# Fitting a minibinder to a helical surface of an ester cyclase

This site on an ester cyclase posed a problem of mixed chemistry. Alanines, prolines, a valine and a tyrosine offered nonpolar surface, but among them lay charged side chains and exposed backbone. A binder had to cover the nonpolar parts without depriving polar groups of either water or a bonding partner.

The binder was a 66-residue miniprotein. Nothing was measured here: all structures and outcomes were computational predictions.

Target sequence: MNITARNRMRLLVPAALAALAVGGTTAAASVPSATPAAHSVTAQHHRGTVKQTEAMLDAWLRLWNGDYTQAPGIISPRFTVHAALLDGGDGSGIRGADGLVAWISQTRAAFPDLRFSLQIDPLAAGDRASVRWTATGTYAGGFPGAKAQPGTTVTFTGTDTLRMKNGRFVEYWLNSDTLQLLTQLQAL

Starting binder sequence: MRAFRSEEDRQLFLQLAQRVADIASGADGGPPRYTTKELAEIMSKADRMRRAGDPKLLDYLRSYLR

Predicted complex (target, then binder):
Amino acid sequence: MNITARNRMRLLVPAALAALAVGGTTAAASVPSATPAAHSVTAQHHRGTVKQTEAMLDAWLRLWNGDYTQAPGIISPRFTVHAALLDGGDGSGIRGADGLVAWISQTRAAFPDLRFSLQIDPLAAGDRASVRWTATGTYAGGFPGAKAQPGTTVTFTGTDTLRMKNGRFVEYWLNSDTLQLLTQLQAL
Amino acid sequence: MRAFRSEEDRQLFLQLAQRVADIASGADGGPPRYTTKELAEIMSKADRMRRAGDPKLLDYLRSYLR
């Protein structure tokens, strides 16, 4: 095993986790379409299209909350990420479903109970969706430079911008309110 | 609330998880060993075990490295 390569990965891993470039949302898709008006042909067709997008965003949220089982079905093999990572990276090394799953898993290791929820209802138009989220968690230790004690609760926010193609996410732009998190971890 | 018993265990988890992902896709230079579906299932269970404080978590991941 190459010790030097492992050491470089350990340094990058904390930075990737600290990206807290966490996407995720509870899509408004949880709203049931239970009304009798569902027999309207126009309403039924529109609900079917909205329901597909809502299901994709629900699956996106489940990924960030630690259930990766839908990743093969909703993440394109050509999926790419744009994010300002704490190690200075731009997210370009995070590719496909496997890369996304690895990245999310590393992010969650610092906050084992990390929970993402919607701050506002998602916006969707054409092949784009925008999701504003709140993340909460309990710090487990190990964030480089952090002086906060393990057990410190954190709350921070961010926005995911997603591009969809052929029923899968193909591109992701992350904007995270990282200053909020770093302040709470006393890592500035 | 505790995710790991020590910082050493957290670092081992990160290393093992990344190693499993690399060998699954062939990013380590070998042939891909696991499908995307298999990796998703492996890592979903690892996340559940980690949240539960399951003491078998590290050995579970090691089993996929052979």

In the starting model, the binder's first helix lay against target Q106 and A109, with binder R10 hydrogen-bonded to the backbone of target G141 and G142. The second helix covered target Y68, P72 and V101, and binder D47 formed a salt bridge with target R108. Each design was made by mutating the template, meaning the best binder so far, and was compared with it.

## L to N at position 14

Changing L to N at position 14, in the first helix, was favored by the calculation. The leucine had rested against target V13, Q106 and A109, whereas the asparagine only grazed them. The binder repositioned, and its R10 lost the hydrogen bond to target G142. A polar amide may have suited the neighborhood of target Q106, although the contacts did not clearly explain the gain. This design became the template.

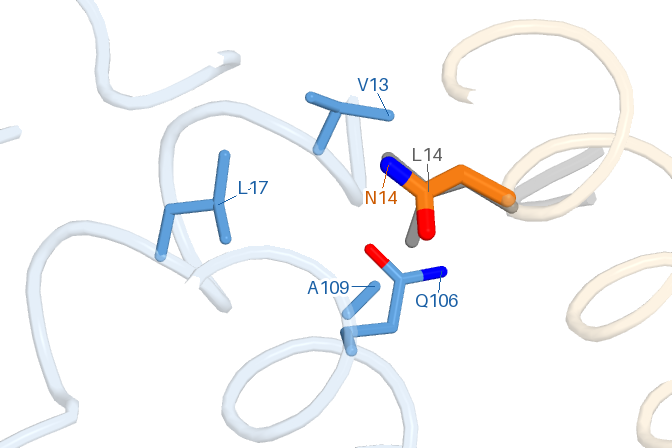
L to N at position 14, with the old side chain in gray, the new one in orange, and target V13, L17, Q106 and A109 in blue. The close-ups each come from a single predicted structure, whose polar contacts are dashed; the text goes by what most predictions agree on, which may be fewer bonds.

## P to A at position 32

The design with P to A at position 32 underperformed badly in silico and was dropped. Neither residue at this loop position kept contact with the target, yet the binder moved. Its T36 lost a hydrogen bond to target D98, while contacts formed at target T138 and G142. Proline restricts the backbone, so it may have held the loop in a shape that positioned the helices.

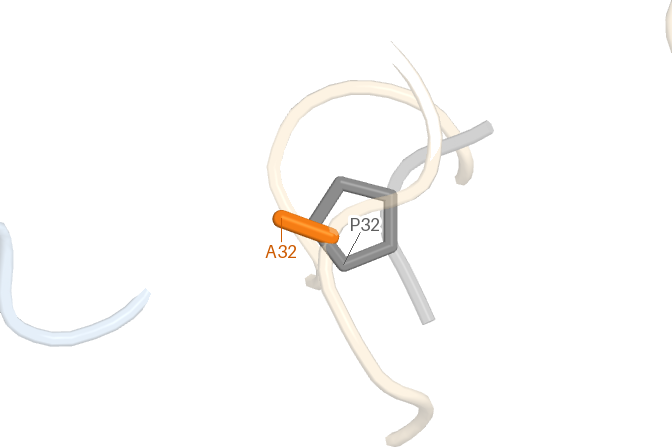
P to A at position 32, with no target residue near enough to draw.

## Q to Y at position 18 and L to R at position 39

Together, Q to Y at position 18 and L to R at position 39 were strongly disfavored. In the first helix, the tyrosine retained the glutamine's hydrogen bond to target Q106 and added packing against that residue and target V13. In the second, the arginine added a salt bridge to target D98, which the leucine had simply touched. The binder also shifted, and its T36 lost the bond to target D98. Neither mutation was kept, and this design alone could not divide the blame.

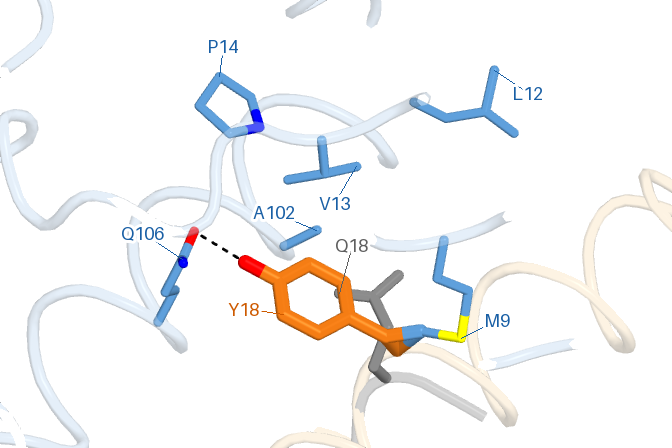
Q to Y at position 18, with target M9, L12, V13, P14, A102 and Q106.

## L to R at position 39

Made alone, L to R at position 39 underperformed the template by a wide margin and was discarded. The arginine preserved the leucine's contact with target D98 and again formed a salt bridge, so the contacts did not explain the loss. One possibility was that stripping water from two charged groups cost more than pairing them returned.

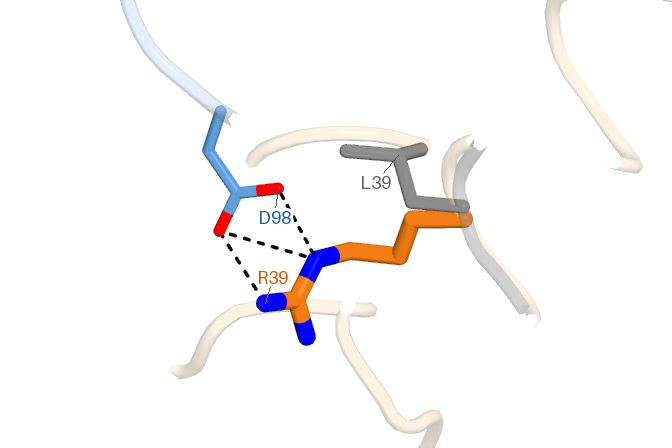
L to R at position 39, beside target D98.

## A to L at position 27

The calculation strongly disfavored A to L at position 27, leaving the template unchanged. Neither side chain engaged the target consistently from this loop, but the binder settled differently. A larger hydrophobic group may have distorted the loop in burying itself.

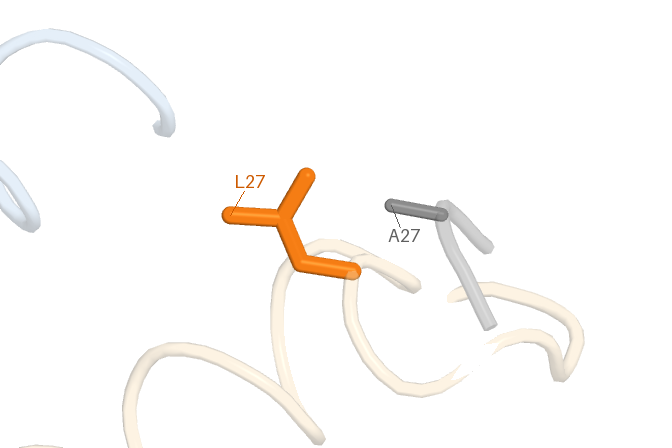
A to L at position 27, with no target residue within drawing range.

## A to Y at position 27 and T to N at position 36

Combining A to Y at position 27 with T to N at position 36 gave a design that fell far below the template in silico. The loop alanine had lacked a stable target partner, while the threonine, in the second helix, had touched target P72 and hydrogen-bonded to target D98. The mutant could not be placed reliably on the target, so its contacts were unknown and neither mutation could be singled out. Both were dropped.

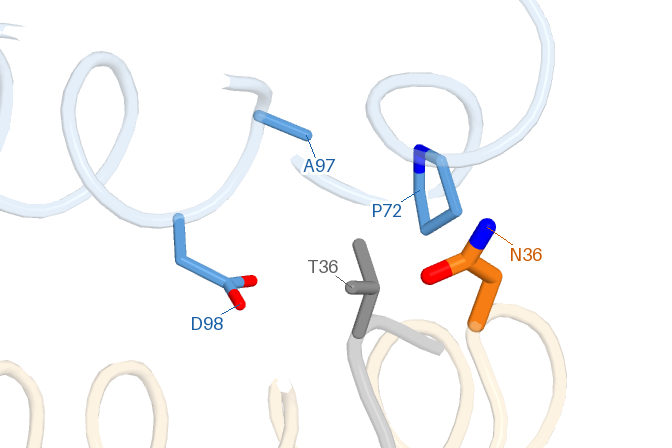
T to N at position 36, with target P72, A97 and D98.

## A to K at position 27

With A to K at position 27, the design greatly outperformed the template in silico and replaced it. Like the alanine, the lysine made no lasting target contact, and the only change elsewhere was that binder L39 left target D98. The contacts therefore did not account for the gain. Given the result with leucine, charge seemed likelier to matter than size, perhaps by keeping the loop solvated or attracting target D98 from a distance.

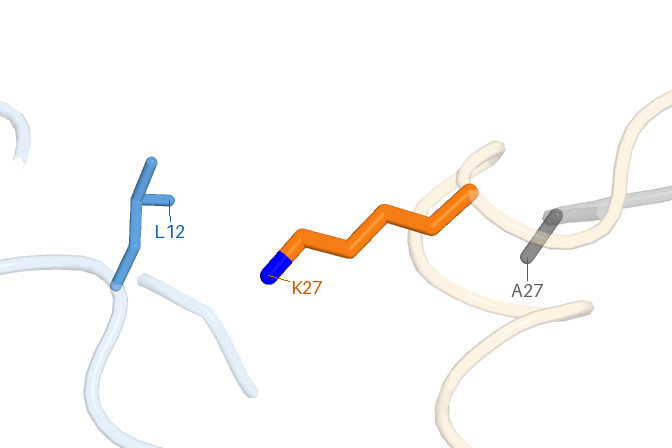
A to K at position 27, with target L12.

## A to V at position 24 and A to P at position 40

The pair A to V at position 24 and A to P at position 40 was heavily disfavored, and neither was retained. Binder A24, in the first helix, had lain against target D98, and binder A40, in the second, against target Y68 and P72. The model found no trustworthy arrangement for the new complex. Proline disrupts helical hydrogen bonding and valine suits helices less than alanine does, so either could have contributed.

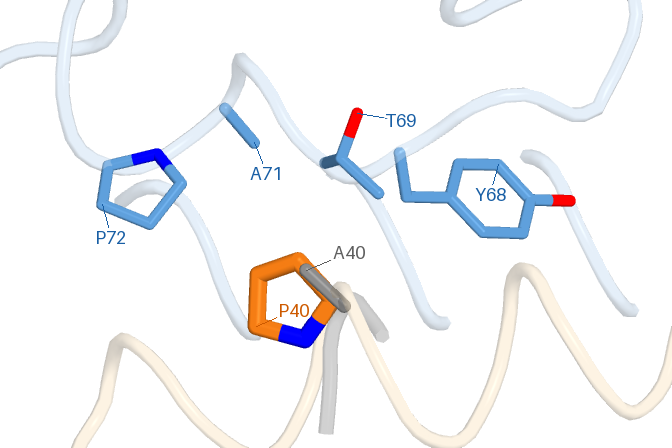
A to P at position 40, with target Y68, T69, A71 and P72.

## A to V at position 17 and R to M at position 50

The calculation favored A to V at position 17 combined with R to M at position 50, and both entered the template. In the first helix, the valine kept the alanine's contacts with target S105 and Q106 and also reached target A102. In the second, the arginine had hydrogen-bonded to the backbone of target P112 but sat near the positive charge of target R108. Methionine gave up that bond and lay against target R108, A109 and P112.

Elsewhere, binder N14 gained a backbone hydrogen bond with target Q106, while some packing by binder F4, R10 and F13 was lost or rearranged. Fuller nonpolar coverage and relief of charge repulsion were both plausible causes, but the design did not separate them.

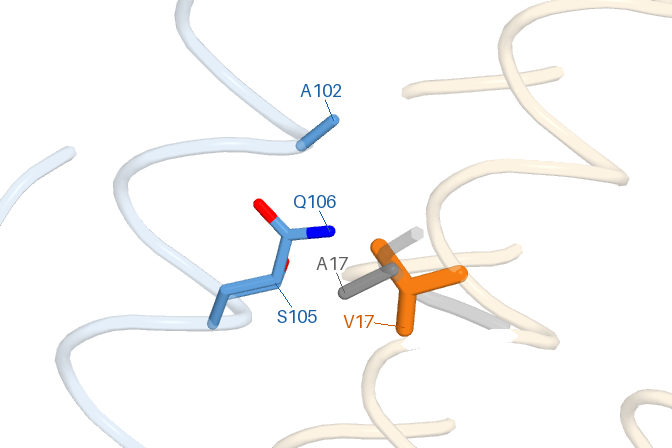
A to V at position 17, with target A102, S105 and Q106.

## K to R at position 27 and R to V at position 51

A design carrying K to R at position 27 and R to V at position 51 roughly matched the template in silico and was not adopted. Unlike the lysine, the loop arginine reached the target, forming a salt bridge with its D98 and a hydrogen bond to the backbone of its R95, though near that residue's positive charge. In the second helix, the valine removed a positive charge beside target R108 but made only glancing contact. Target D98 also exchanged its hydrogen bond with binder T36 for one with binder S25. Gains and losses may have cancelled.

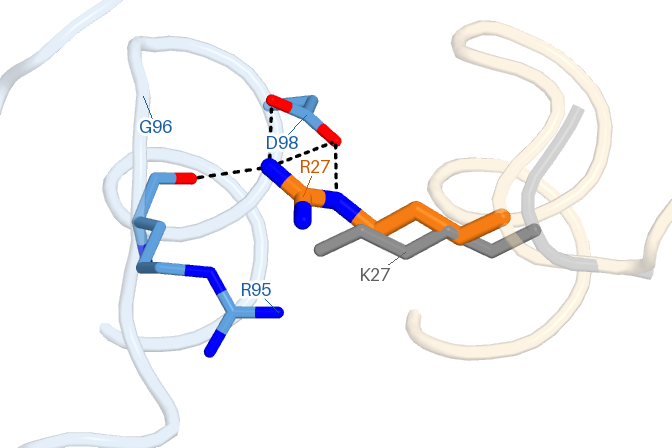
K to R at position 27, with target R95, G96 and D98.

## A to E at position 40

The mutation A to E at position 40 was strongly disfavored and set aside. The glutamate extended the alanine's contacts with target Y68 and P72 to target A71 and V101, but it brought negative charge near target D98, which lost its bond to binder T36. A carboxylate was probably costly between nonpolar groups and another acid.

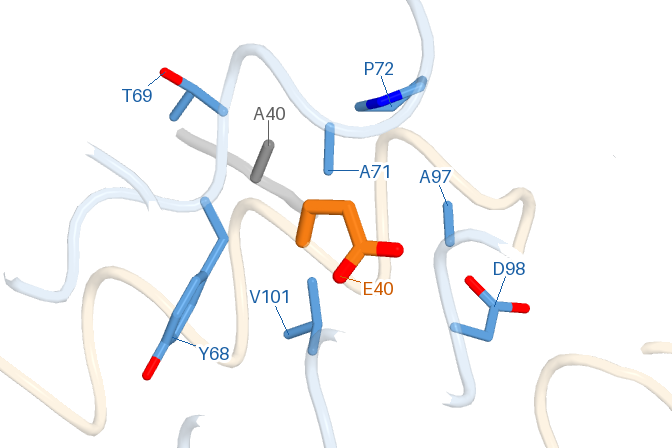
A to E at position 40, with target Y68, T69, A71, P72, A97, D98 and V101.

## A to L at position 24

In silico, A to L at position 24 underperformed the template, so the alanine stayed. It had only brushed target D98, and the leucine found no persistent partner. Binder T36 again lost its hydrogen bond to target D98, suggesting that the extra bulk disturbed the local fit without covering any more of the target.

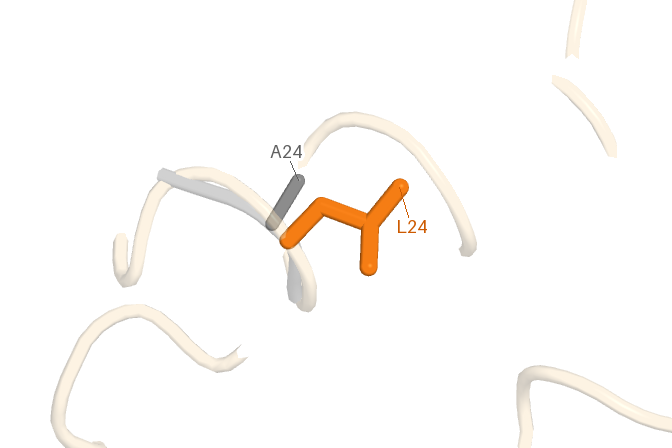
A to L at position 24, with the old binder superimposed on the new pose and no target residue close enough to show.

## M to Y at position 50

Substituting M to Y at position 50 was sharply disfavored, and the methionine was retained. The tyrosine hydrogen-bonded to the backbone of target A109 and still touched target P112, but it lacked the methionine's contact with target R108. Binder A3 also parted from target P112, and binder F4 and R10 from target A109. The rigid ring may have displaced neighbors that the flexible methionine accommodated.

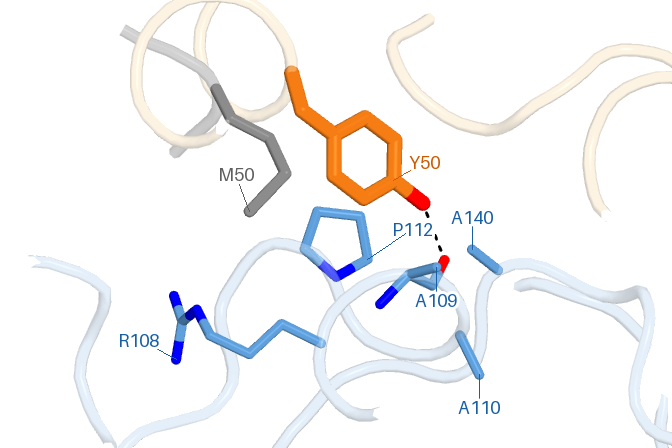
M to Y at position 50, with target R108, A109, A110, P112 and A140.

## F to L at position 13

The design with F to L at position 13, in the first helix, underperformed greatly in silico and was rejected. Leucine touched target A109 as phenylalanine had, but binder A3, F4 and M50 lost contacts with target P112, A109 and R108, respectively. The aromatic ring probably supported the surrounding binder side chains.

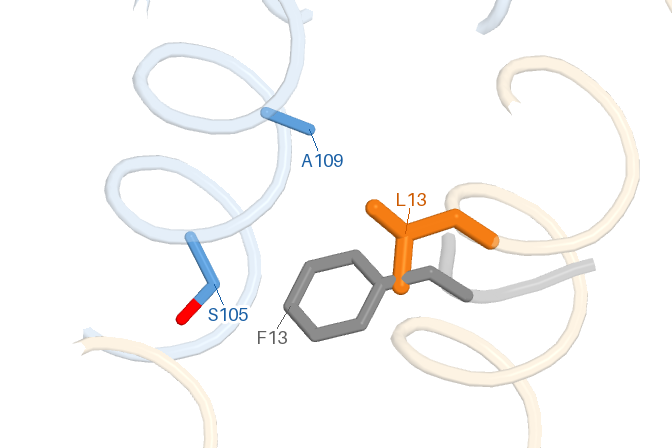
F to L at position 13, with target S105 and A109.

## A to Y at position 40

The calculation heavily disfavored A to Y at position 40, and the template stood. The tyrosine reached beyond target Y68 and P72 to target A71, A97, D98 and V101, hydrogen-bonding to the backbone of that aspartate. Binder S25 and R51 gained hydrogen bonds too, but binder V17 and Q18 lost their hold on target Q106, and binder T36 its bond to target D98. The ring may have wedged apart a closely fitted interface.

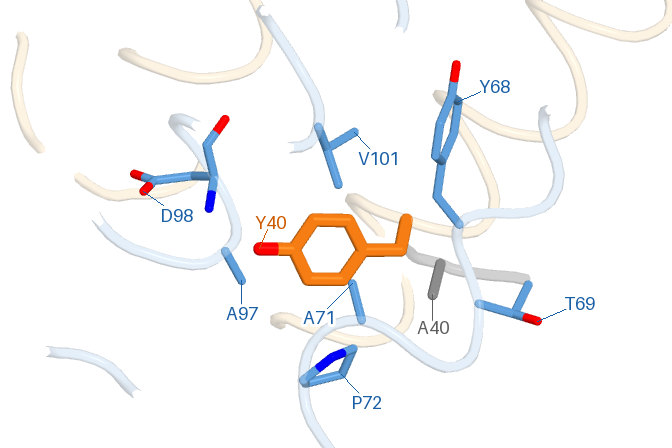
A to Y at position 40, with target Y68, T69, A71, P72, A97, D98 and V101.

## The resulting binder

The best design carried L to N at position 14, A to V at position 17, A to K at position 27 and R to M at position 50. It far outperformed the starting binder in silico, and its interface was predicted with confidence.

Final binder sequence: MRAFRSEEDRQLFNQLVQRVADIASGKDGGPPRYTTKELAEIMSKADRMMRAGDPKLLDYLRSYLR

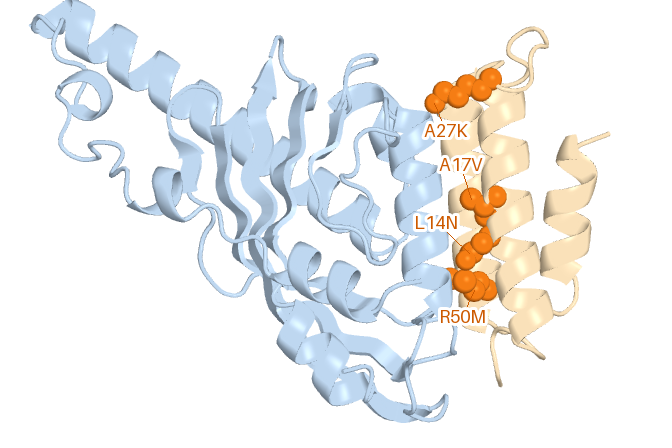
The whole final complex, with the target in pale blue, the binder in pale orange and the side chains that differ from the start as orange spheres.

## What the predictions favored at this site

Around target A109 and P112, the predictions favored a nonpolar binder cluster of A3, F4, an aromatic F13 and a flexible M50. Near target Q106, they favored a polar N14 on the binder, accompanied by a compact V17 and a hydrogen-bonding Q18, although V17 and M50 were only introduced together. Against target Y68 and P72, binder position 40 did best as a small alanine, with binder L39 and M43 covering adjacent surface.

Binder R10 and S44 supplied hydrogen bonds to the target backbone, and binder D47 paired with target R108. The bond from binder T36 to target D98 disappeared in several disfavored designs but also in a neutral one, so it may have been useful yet replaceable. In the binder's connecting loop, the predictions favored proline at position 32 and a positive side chain at position 27, even without direct target contact.

The changes to avoid, according to the calculation, were a larger or acidic residue at binder position 40, arginine at 39, leucine at 13, 24 or 27, and tyrosine at 50. An added salt bridge or hydrogen bond was not enough to improve predicted binding, particularly when existing contacts were lost in making it.